A nanobody against a Frankia molybdopterin oxidoreductase

The starting design is a 125-residue nanobody modelled with its CDR2 and CDR3 loops against strands and loops of a molybdopterin oxidoreductase from Frankia. Every structure and binding effect here is a computed prediction rather than a laboratory measurement.

Target, possibly one domain of the protein: MFTTARFLQGIVAFEGRGLATPFSLGPTFTYVVPDGTTAQPLYFRGGNSTDELICAILQRDSRPMRYFPIGARASVHIPLRVIEDLPPATRVDLYLAAPEGLTGTLVLDVGIVEL

Starting design: DVQLVESGGGLVQPGGSLRLSCAASGRTYSLNFMGWFRQAPGKEREFVVAIFRNGSIVDAVSLEGRFTISRDNAKNTVYLQINSLRPEDTAVYYCASSRNGVIALGGPNLDDYYWGQGTLVTVSS

Predicted complex (target, then binder):
């Protein structure tokens, strides 16, 4: 039995729209679980170039699944052991919440395994 | 619809300067980002420089400060001043607006942007 790794990863420049107003990071950070597979998020890694708190949000089928706050000028790596299996056709998206008008760089690396 | 119209391209000698313009219109112009990419013959489209609605600028480090972007929000227009032009700057220059307000710094996914039709800049003696 072989497993397949998938990644939602990139380095993006952003302008925040408010911590209460998260926005999608777009198609590069979208994943749909293929038919005949089960997906498991394995880790979240994020970096924040700014002097403010920002929050990456992992969404499942258009609802927040996990919040990942990233402190000022910090990075985090969060193992996502056995949080849940994602069945076929599940849509996963990355969103960002950041203070309105804040500009900076976000580093993202989310690992997913397909079983 | 979002429409992006570039102008100002042309033939110029090495060491010269050009000013490109990009006028934006349409219902989605309220996006926070406008910027420029370029594509040389046989190469992939690459990020040049962008400006957010609040005036913050993101540029490609490899361009050595020769490219300056400015924005006129009253006209919904961005400008690209290119100085000290070199033959390797020869490319089609595309105006772009991010569909989601972010800019991929490590190589753009073309589907993340609205694009103009491009304006050709040719630098030769």
């Amino acid at each position: 039995m072989f497993t397949t790794a998938r990644f939602l990863q990139g380095i993006v420049a952003f302008e925040g729209r408010g911590l209460a107003t998260p926005f999608s990071l777009g198609p590069t950070f979208t994943y749909v679980v293929p038919d005949g597979t089960t997906a498991q998020p394995l880790y979240f890694r994020g970096g924040n170039s700014t002097d403010e708190l920002i929050c990456a949000i992992l969404q499942r089928d258009s609802r927040p699944m996990r919040y990942f706050p990233i402190g000022a000028r910090a990075s985090v790596h969060i193992p996502l052991r056995v949080i849940e299996d994602l069945p076929p056709a599940t849509r996963v998206d990355l969103y960002l919440a950041a203070p309105e008008g804040l500009t900076g760089t976000l580093v993202l690396d989310v690992g997913i395994v397909e079983l | 619809d979002v429409q992006l119209v570039e102008s100002g391209g042309g033939l110029v000698q090495p060491g010269g300067s050009l000013r490109l313009s990009c006028a934006a219109s349409g219902r989605t112009y309220s996006l926070n980002f406008m910027g420029w990419f370029r594509q040389a013959p046989g190469k992939e489209r690459e990020f040049v420089v962008a400006i957010f609605r609040n005036g913050s600028i993101v540029d490609a480090v490899s361009l050595e400060g020769r490219f300056t972007i400015s924005r006129d929000n009253a006209k919904n227009t961005v400008y690209l001043q290119i100085n000290s032009l070199r033959p390797e700057d020869t490319a089609v220059y595309y105006c772009a607006s991010s569909r989601n307000g972010v800019i991929a710094l490590g190589g753009p996914n073309l589907d993340d942007y609205y694009w103009g039709q491009g304006t050709l800049v040719t630098v030769s003696s």

Numbering runs sequentially along each chain, not by an antibody scheme. In CDR3, the binder's Ile103 and Leu105 pair backbone to backbone with the target strand at Ala13 and Ile11, while its Val102 rests against target Phe14, Phe23 and Leu25. In CDR2, binder Phe52 covers target Ala13, Phe14, Glu15 and Thr103, and binder Asn54 and Ser56 hydrogen-bond to target Gly101 and Thr103, respectively. Every change below is made to the binder, on the running best.

Problem: What does L105G do in CDR3?

Solution: Predicted affinity is about the same, so the starting design stays. Glycine gives up leucine's backbone bond to target Ile11 and its packing against Ile11 and Ala13, and the pose shifts. The contacts do not explain why these losses cost so little.

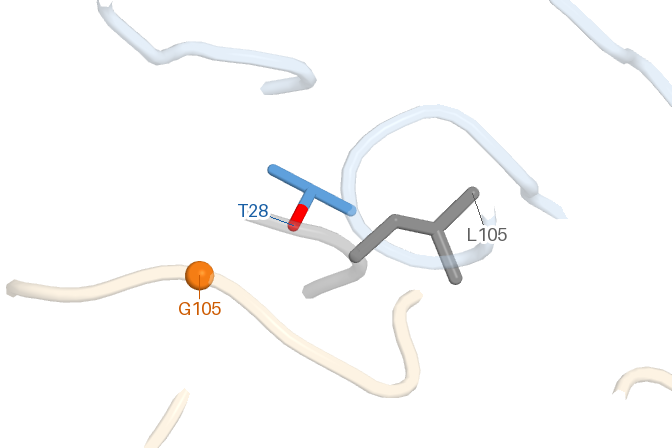
L105G near target Thr28, with the old binder laid onto the new pose; in close-ups, old side chains are gray, new ones orange and target residues blue. Throughout, dashed lines are the polar contacts of just the one model drawn; only those that persist from model to model count as bonds in the text.

Problem: How does G101D/I103R fare?

Solution: The pair is predicted to destabilize the complex greatly and is dropped. Binder Gly101 only grazed the target, while Ile103 bonded to and lay against target Ala13. No reliable pose emerges. Charges may be poorly accommodated beside this largely nonpolar strand, but neither change is tested alone.

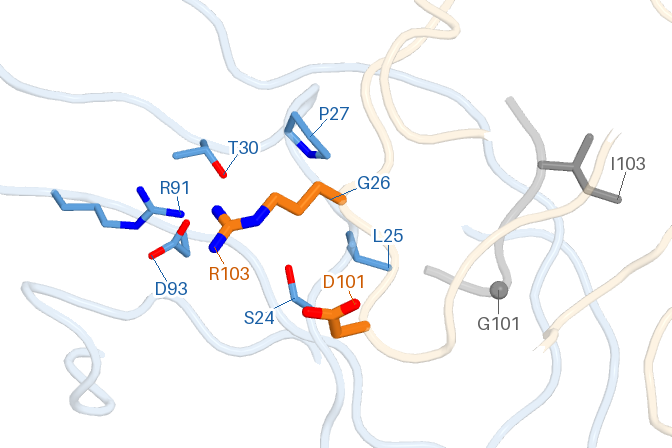
G101D/I103R laid onto the earlier pose, with target residues including Ser24, Leu25, Gly26 and Pro27.

Problem: What follows from F52Y/N100Y?

Solution: The design is about as likely to bind, by the model, and is not kept. Binder Tyr52 gains a hydrogen bond to the target's Phe14 backbone but leaves Ala13. Binder Tyr100 lies against target Gly26 and Pro27, without asparagine's backbone bond to Arg17. The bonds from binder Asn54 and Ser56 also disappear, so gains and losses may cancel.

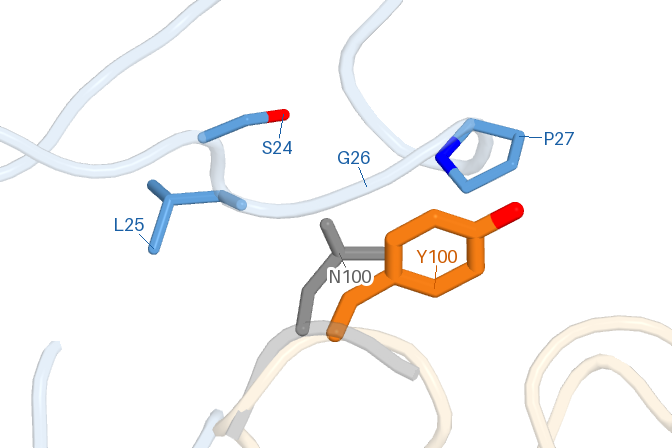
N100Y beside target Ser24, Leu25, Gly26 and Pro27.

Problem: What happens with F52E?

Solution: The modelled interface deteriorates sharply, and Phe52 stays. The pose becomes uncertain. Glutamate removes the ring covering target Ala13 and Phe14 and would put a negative charge near target Glu15, both plausible penalties.

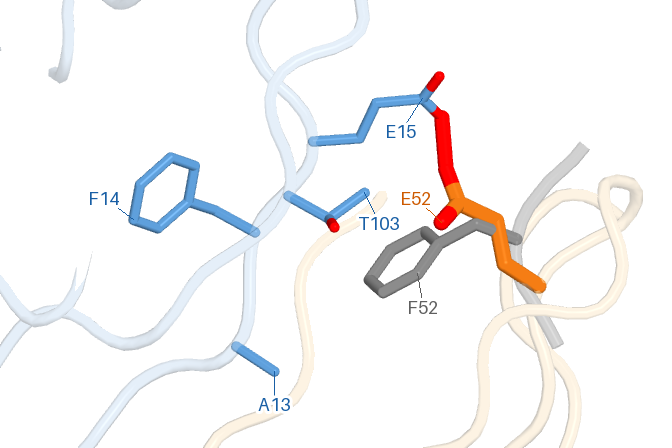
F52E with target Ala13, Phe14, Glu15 and Thr103.

Problem: How does R53Y affect CDR2?

Solution: It is predicted to weaken binding and is set aside. Both side chains only brush target Glu15, so contacts give no clear reason. Losing a positive charge near that acid is one possibility.

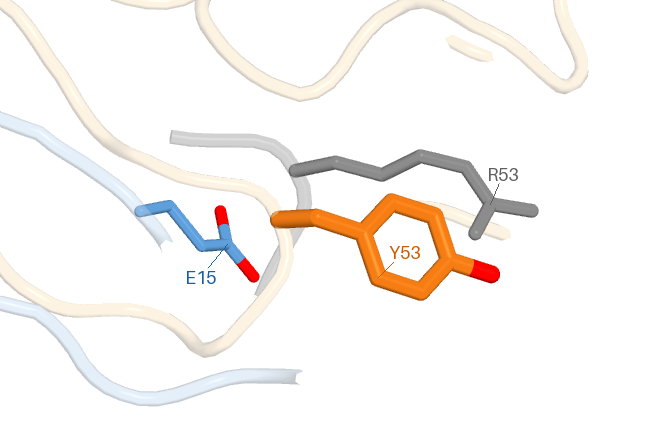
R53Y near target Glu15.

Problem: What comes of N54D/V58L?

Solution: Predicted affinity is much lower, and neither change is kept. Binder Asn54 lay against target Glu15 and bonded to the target's Gly101 backbone, while binder Val58 touched Ala13. The model now finds no dependable pose. Aspartate could repel Glu15 or leucine could crowd the strand.

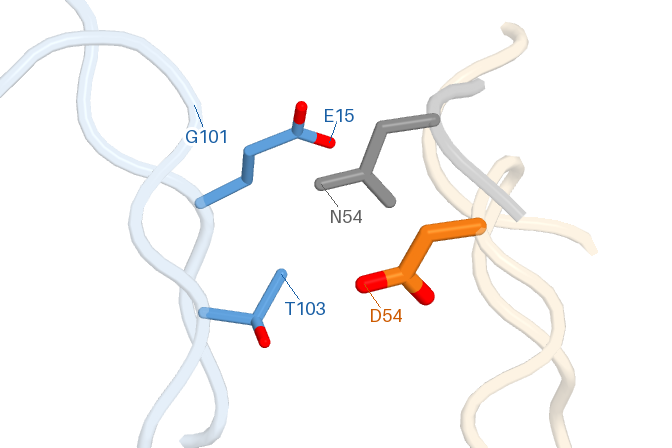
N54D with target Glu15, Gly101 and Thr103.

Problem: Where does F52W lead?

Solution: This design is less likely to bind, by the model, so it is dropped. Tryptophan is aromatic too, yet yields no trustworthy pose. Its larger ring may not fit where phenylalanine lay between target Ala13, Glu15 and Thr103.

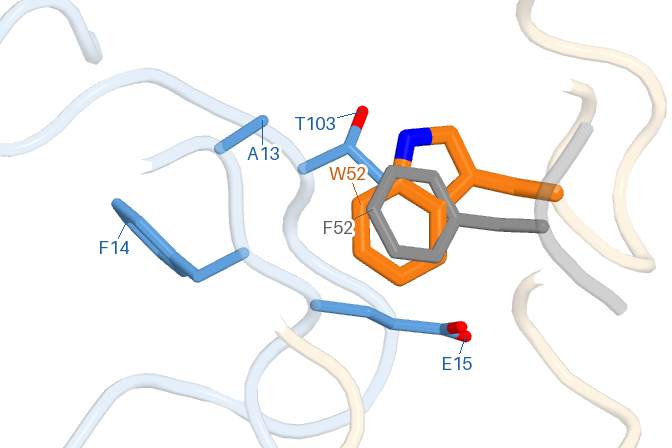
F52W with target Ala13, Phe14, Glu15 and Thr103.

Problem: What is the effect of I103V/A104I?

Solution: The pair is predicted to stabilize the complex and becomes the running best. Binder Val103 preserves the backbone bond and packing at target Ala13. Binder Ile104 reaches target Thr28 and Phe29, where alanine only skimmed Ile11 and Val12, and binder Asp111 now meets target Pro27. Added nonpolar contact and the liking of beta-branched residues for extended backbones may help, though neither change can be credited alone.

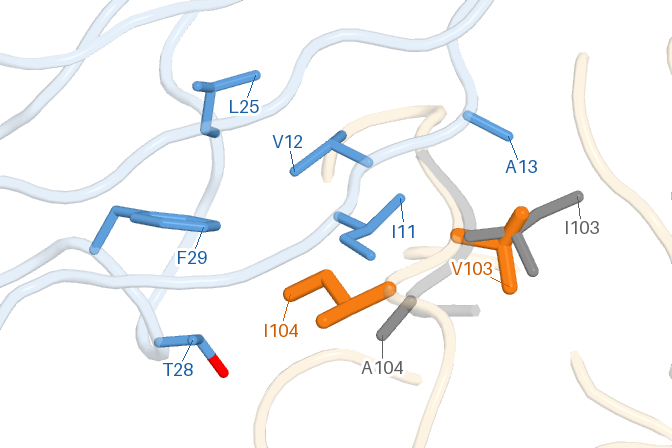
I103V/A104I with target Ile11, Val12, Ala13, Leu25, Thr28 and Phe29.

Problem: How does R53K/I104L compare?

Solution: Predicted affinity is lower, and the running best stands. Binder Lys53 grazes target Glu15 as arginine did, and binder Leu104 still meets target Thr28 and Phe29. Side-chain shape may matter, but the contacts do not reveal which change is responsible.

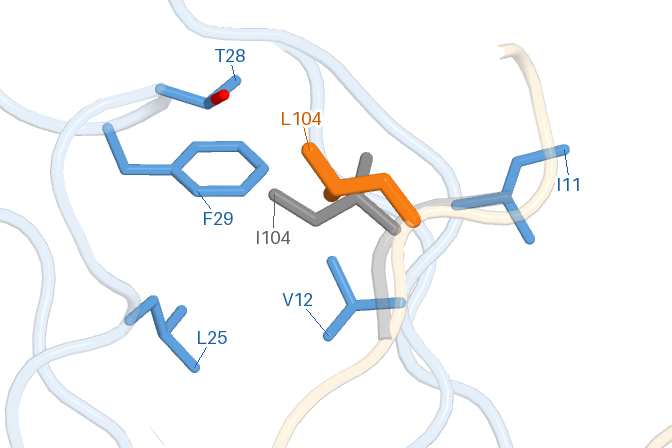
I104L with target Ile11, Val12, Leu25, Thr28 and Phe29.

Problem: What does F52Y do by itself?

Solution: The modelled interface deteriorates, so phenylalanine remains. Tyrosine again bonds to the target's Phe14 backbone and loses Ala13, which binder Phe33 now touches. The new bond may not repay the cost of burying a hydroxyl. The earlier neutral result included N100Y and a different parent, either of which could have masked that cost.

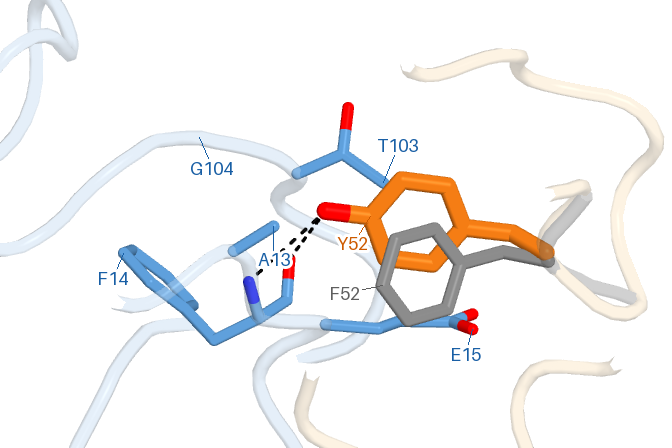
F52Y with target Ala13, Phe14, Glu15, Thr103 and Gly104.

Problem: What results from V102N?

Solution: It is predicted to destabilize the complex and is not carried forward. Binder Val102 sat against target Val12, Phe14 and Phe23. Asparagine loses Phe23 and bonds to the target's Leu25 backbone. This hydrophobic patch probably suits a nonpolar side chain better than an amide.

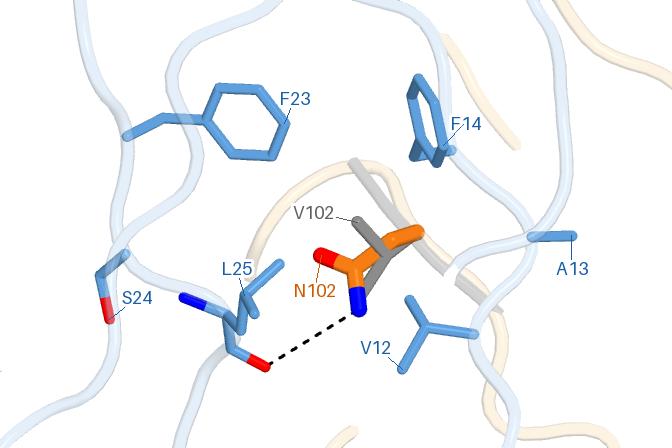
V102N with target Val12, Phe14, Phe23, Leu25 and their neighbours.

Problem: How does Y29F play out in CDR1?

Solution: Predicted affinity is essentially unchanged, and the running best stays. Neither ring makes lasting contact with the target, so the hydroxyl appears to matter little.

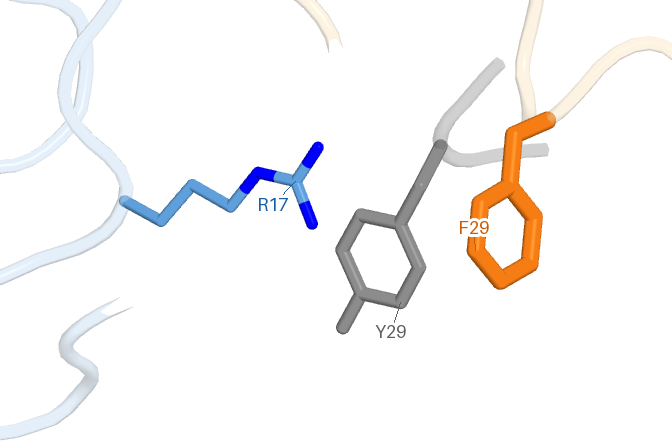
Y29F with target Arg17.

Problem: And Y29S at the same position?

Solution: It is predicted to strengthen binding greatly and becomes the running best. Serine makes no lasting target contact either. Elsewhere, binder Asn32 gains a hydrogen bond to target Arg17, and binder Val102 and Leu105 gain packing against target Leu25 and Val12, respectively. Binder Asn100 loses its contacts with target Arg17 and Ser24. Removing the ring may let the loops settle differently, an indirect effect that the contacts only partly explain.

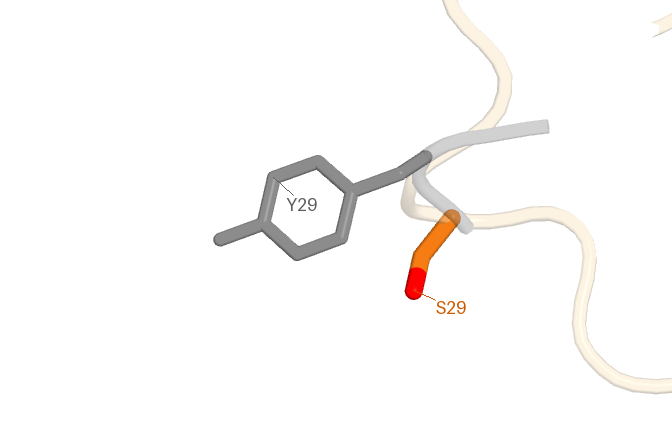
Y29S, with the old binder laid onto the new pose and no target residue close enough to draw.

Problem: What does R53Q bring?

Solution: The modelled interface is about as good as before, and the change is not adopted. Glutamine, like arginine, scarcely reaches target Glu15. Since a neutral residue is tolerated, lost charge alone is an unlikely explanation for the R53Y result.

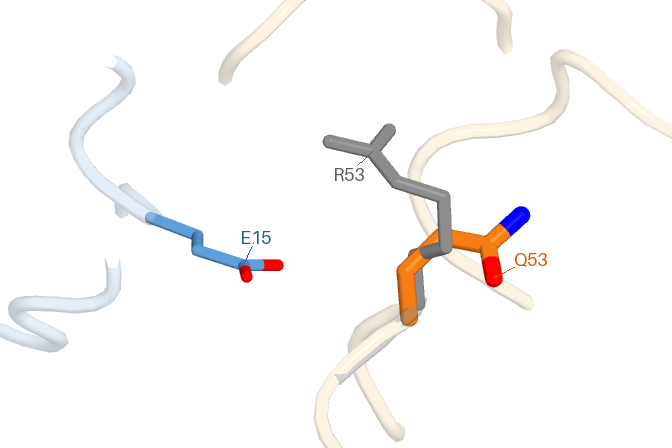
R53Q near target Glu15.

Problem: How does the complex respond to N54W/D111W?

Solution: The pair is predicted to weaken binding and is discarded. Binder Trp54 still lies against target Glu15 and bonds to it through its own backbone, but the bond to target Gly101 is gone. Binder Trp111 loses aspartate's packing on target Pro27 and hydrogen bonds with Thr28. Nearby binder residues pick up contacts with target Pro27 and Phe29, apparently too little to compensate.

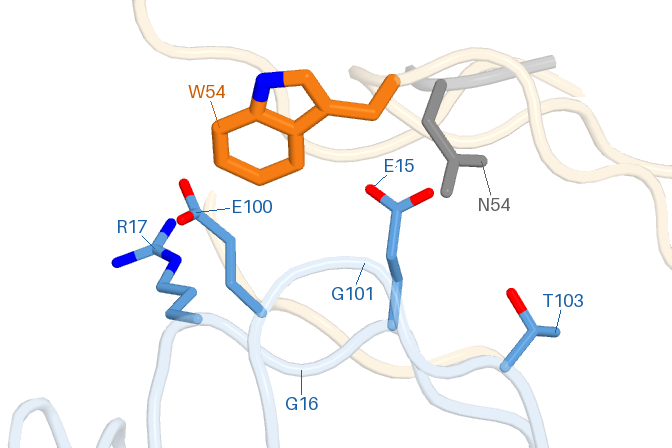
N54W with target Glu15, Arg17, Gly101, Thr103 and their neighbours.

Problem: What about N54D/D111G?

Solution: This design is far less likely to bind, by the model, and is dropped. Binder Asp54 places a negative charge beside target Glu15 and lacks asparagine's hydrogen bonds. Binder Gly111 keeps only a glancing contact with target Thr28. Both designs containing Asp54 fare much worse, which suggests repulsion, although each carries another change.

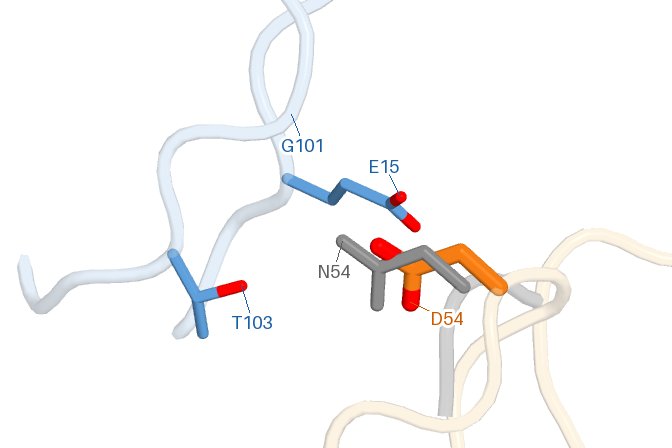
N54D with target Glu15, Gly101 and Thr103.

Problem: What difference does P108Q make?

Solution: Predicted affinity is lower, so proline stays. Binder Pro108 only skimmed target Gln9 and Thr28, and glutamine has no lasting contact. Backbone bonds to target Glu15 appear elsewhere, but binder Leu110 and Asp111 lose their backbone bonds to Thr28. Proline may hold this part of CDR3 in shape.

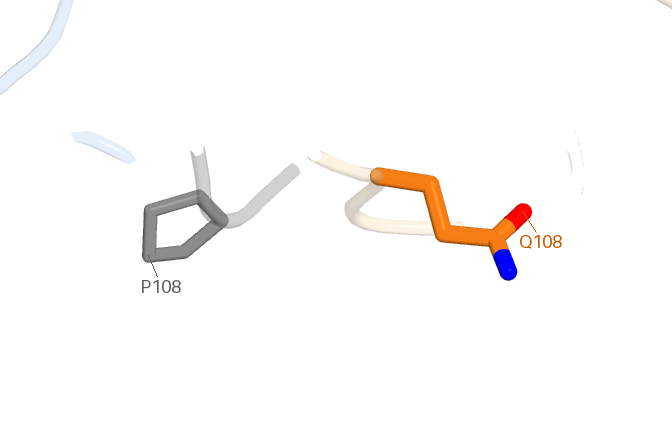
P108Q, with the old binder laid onto the new pose and no target residue close enough to draw.

Problem: What is the outcome of G101P?

Solution: The modelled interface improves, and this becomes the running best. Where glycine only brushed the target, binder Pro101 nestles against target Glu15, Arg17 and Phe23, and its backbone bonds to that of Glu15. The backbones of binder Arg53 and Asn54 also bond to Glu15, and binder Asn100 regains its bond to target Ser24. The ring probably fills space while stiffening the loop.

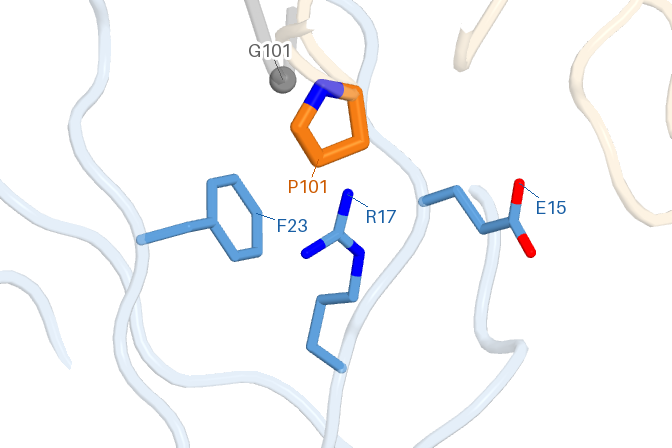
G101P with target Glu15, Arg17 and Phe23.

The best design overall carries Y29S/G101P/I103V/A104I. It is far more likely to bind than the starting design, by the model, and its interface is predicted with confidence.

Final design: DVQLVESGGGLVQPGGSLRLSCAASGRTSSLNFMGWFRQAPGKEREFVVAIFRNGSIVDAVSLEGRFTISRDNAKNTVYLQINSLRPEDTAVYYCASSRNPVVILGGPNLDDYYWGQGTLVTVSS

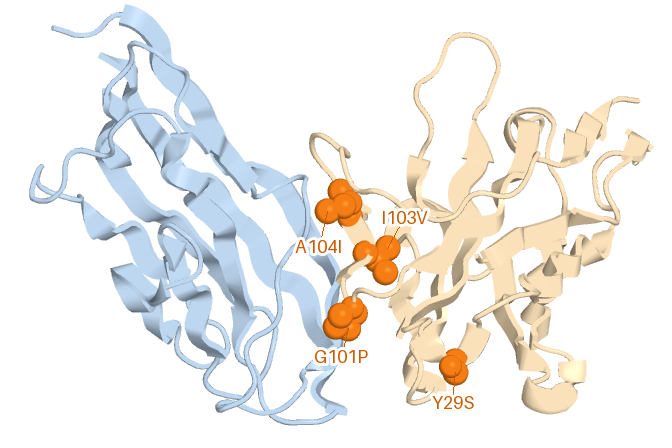
The whole final complex, with the target pale blue, the binder pale orange and the side chains that differ from the start as orange spheres.

For this target, the predictions favor a CDR3 that pairs its backbone with the target strand from Ile11 to Glu15. Along that stretch they favor proline at binder position 101, a nonpolar residue at 102 facing target Val12, Phe23 and Leu25, and valine at 103 together with isoleucine at 104. Binder Leu105 joins the pairing, though glycine there made little difference in the starting design. Further on, they favor keeping binder Pro108 and the hydrogen bonds from binder Leu110 and Asp111 to target Thr28.

Outside CDR3, the predictions favor phenylalanine at binder position 52, asparagine at 54 beside target Glu15 and Gly101, and serine over an aromatic ring at 29. They argue against acidic residues near target Glu15, larger rings at binder position 52, tyrosine at 53, and trading hydrophobic packing at 102 for a hydrogen bond.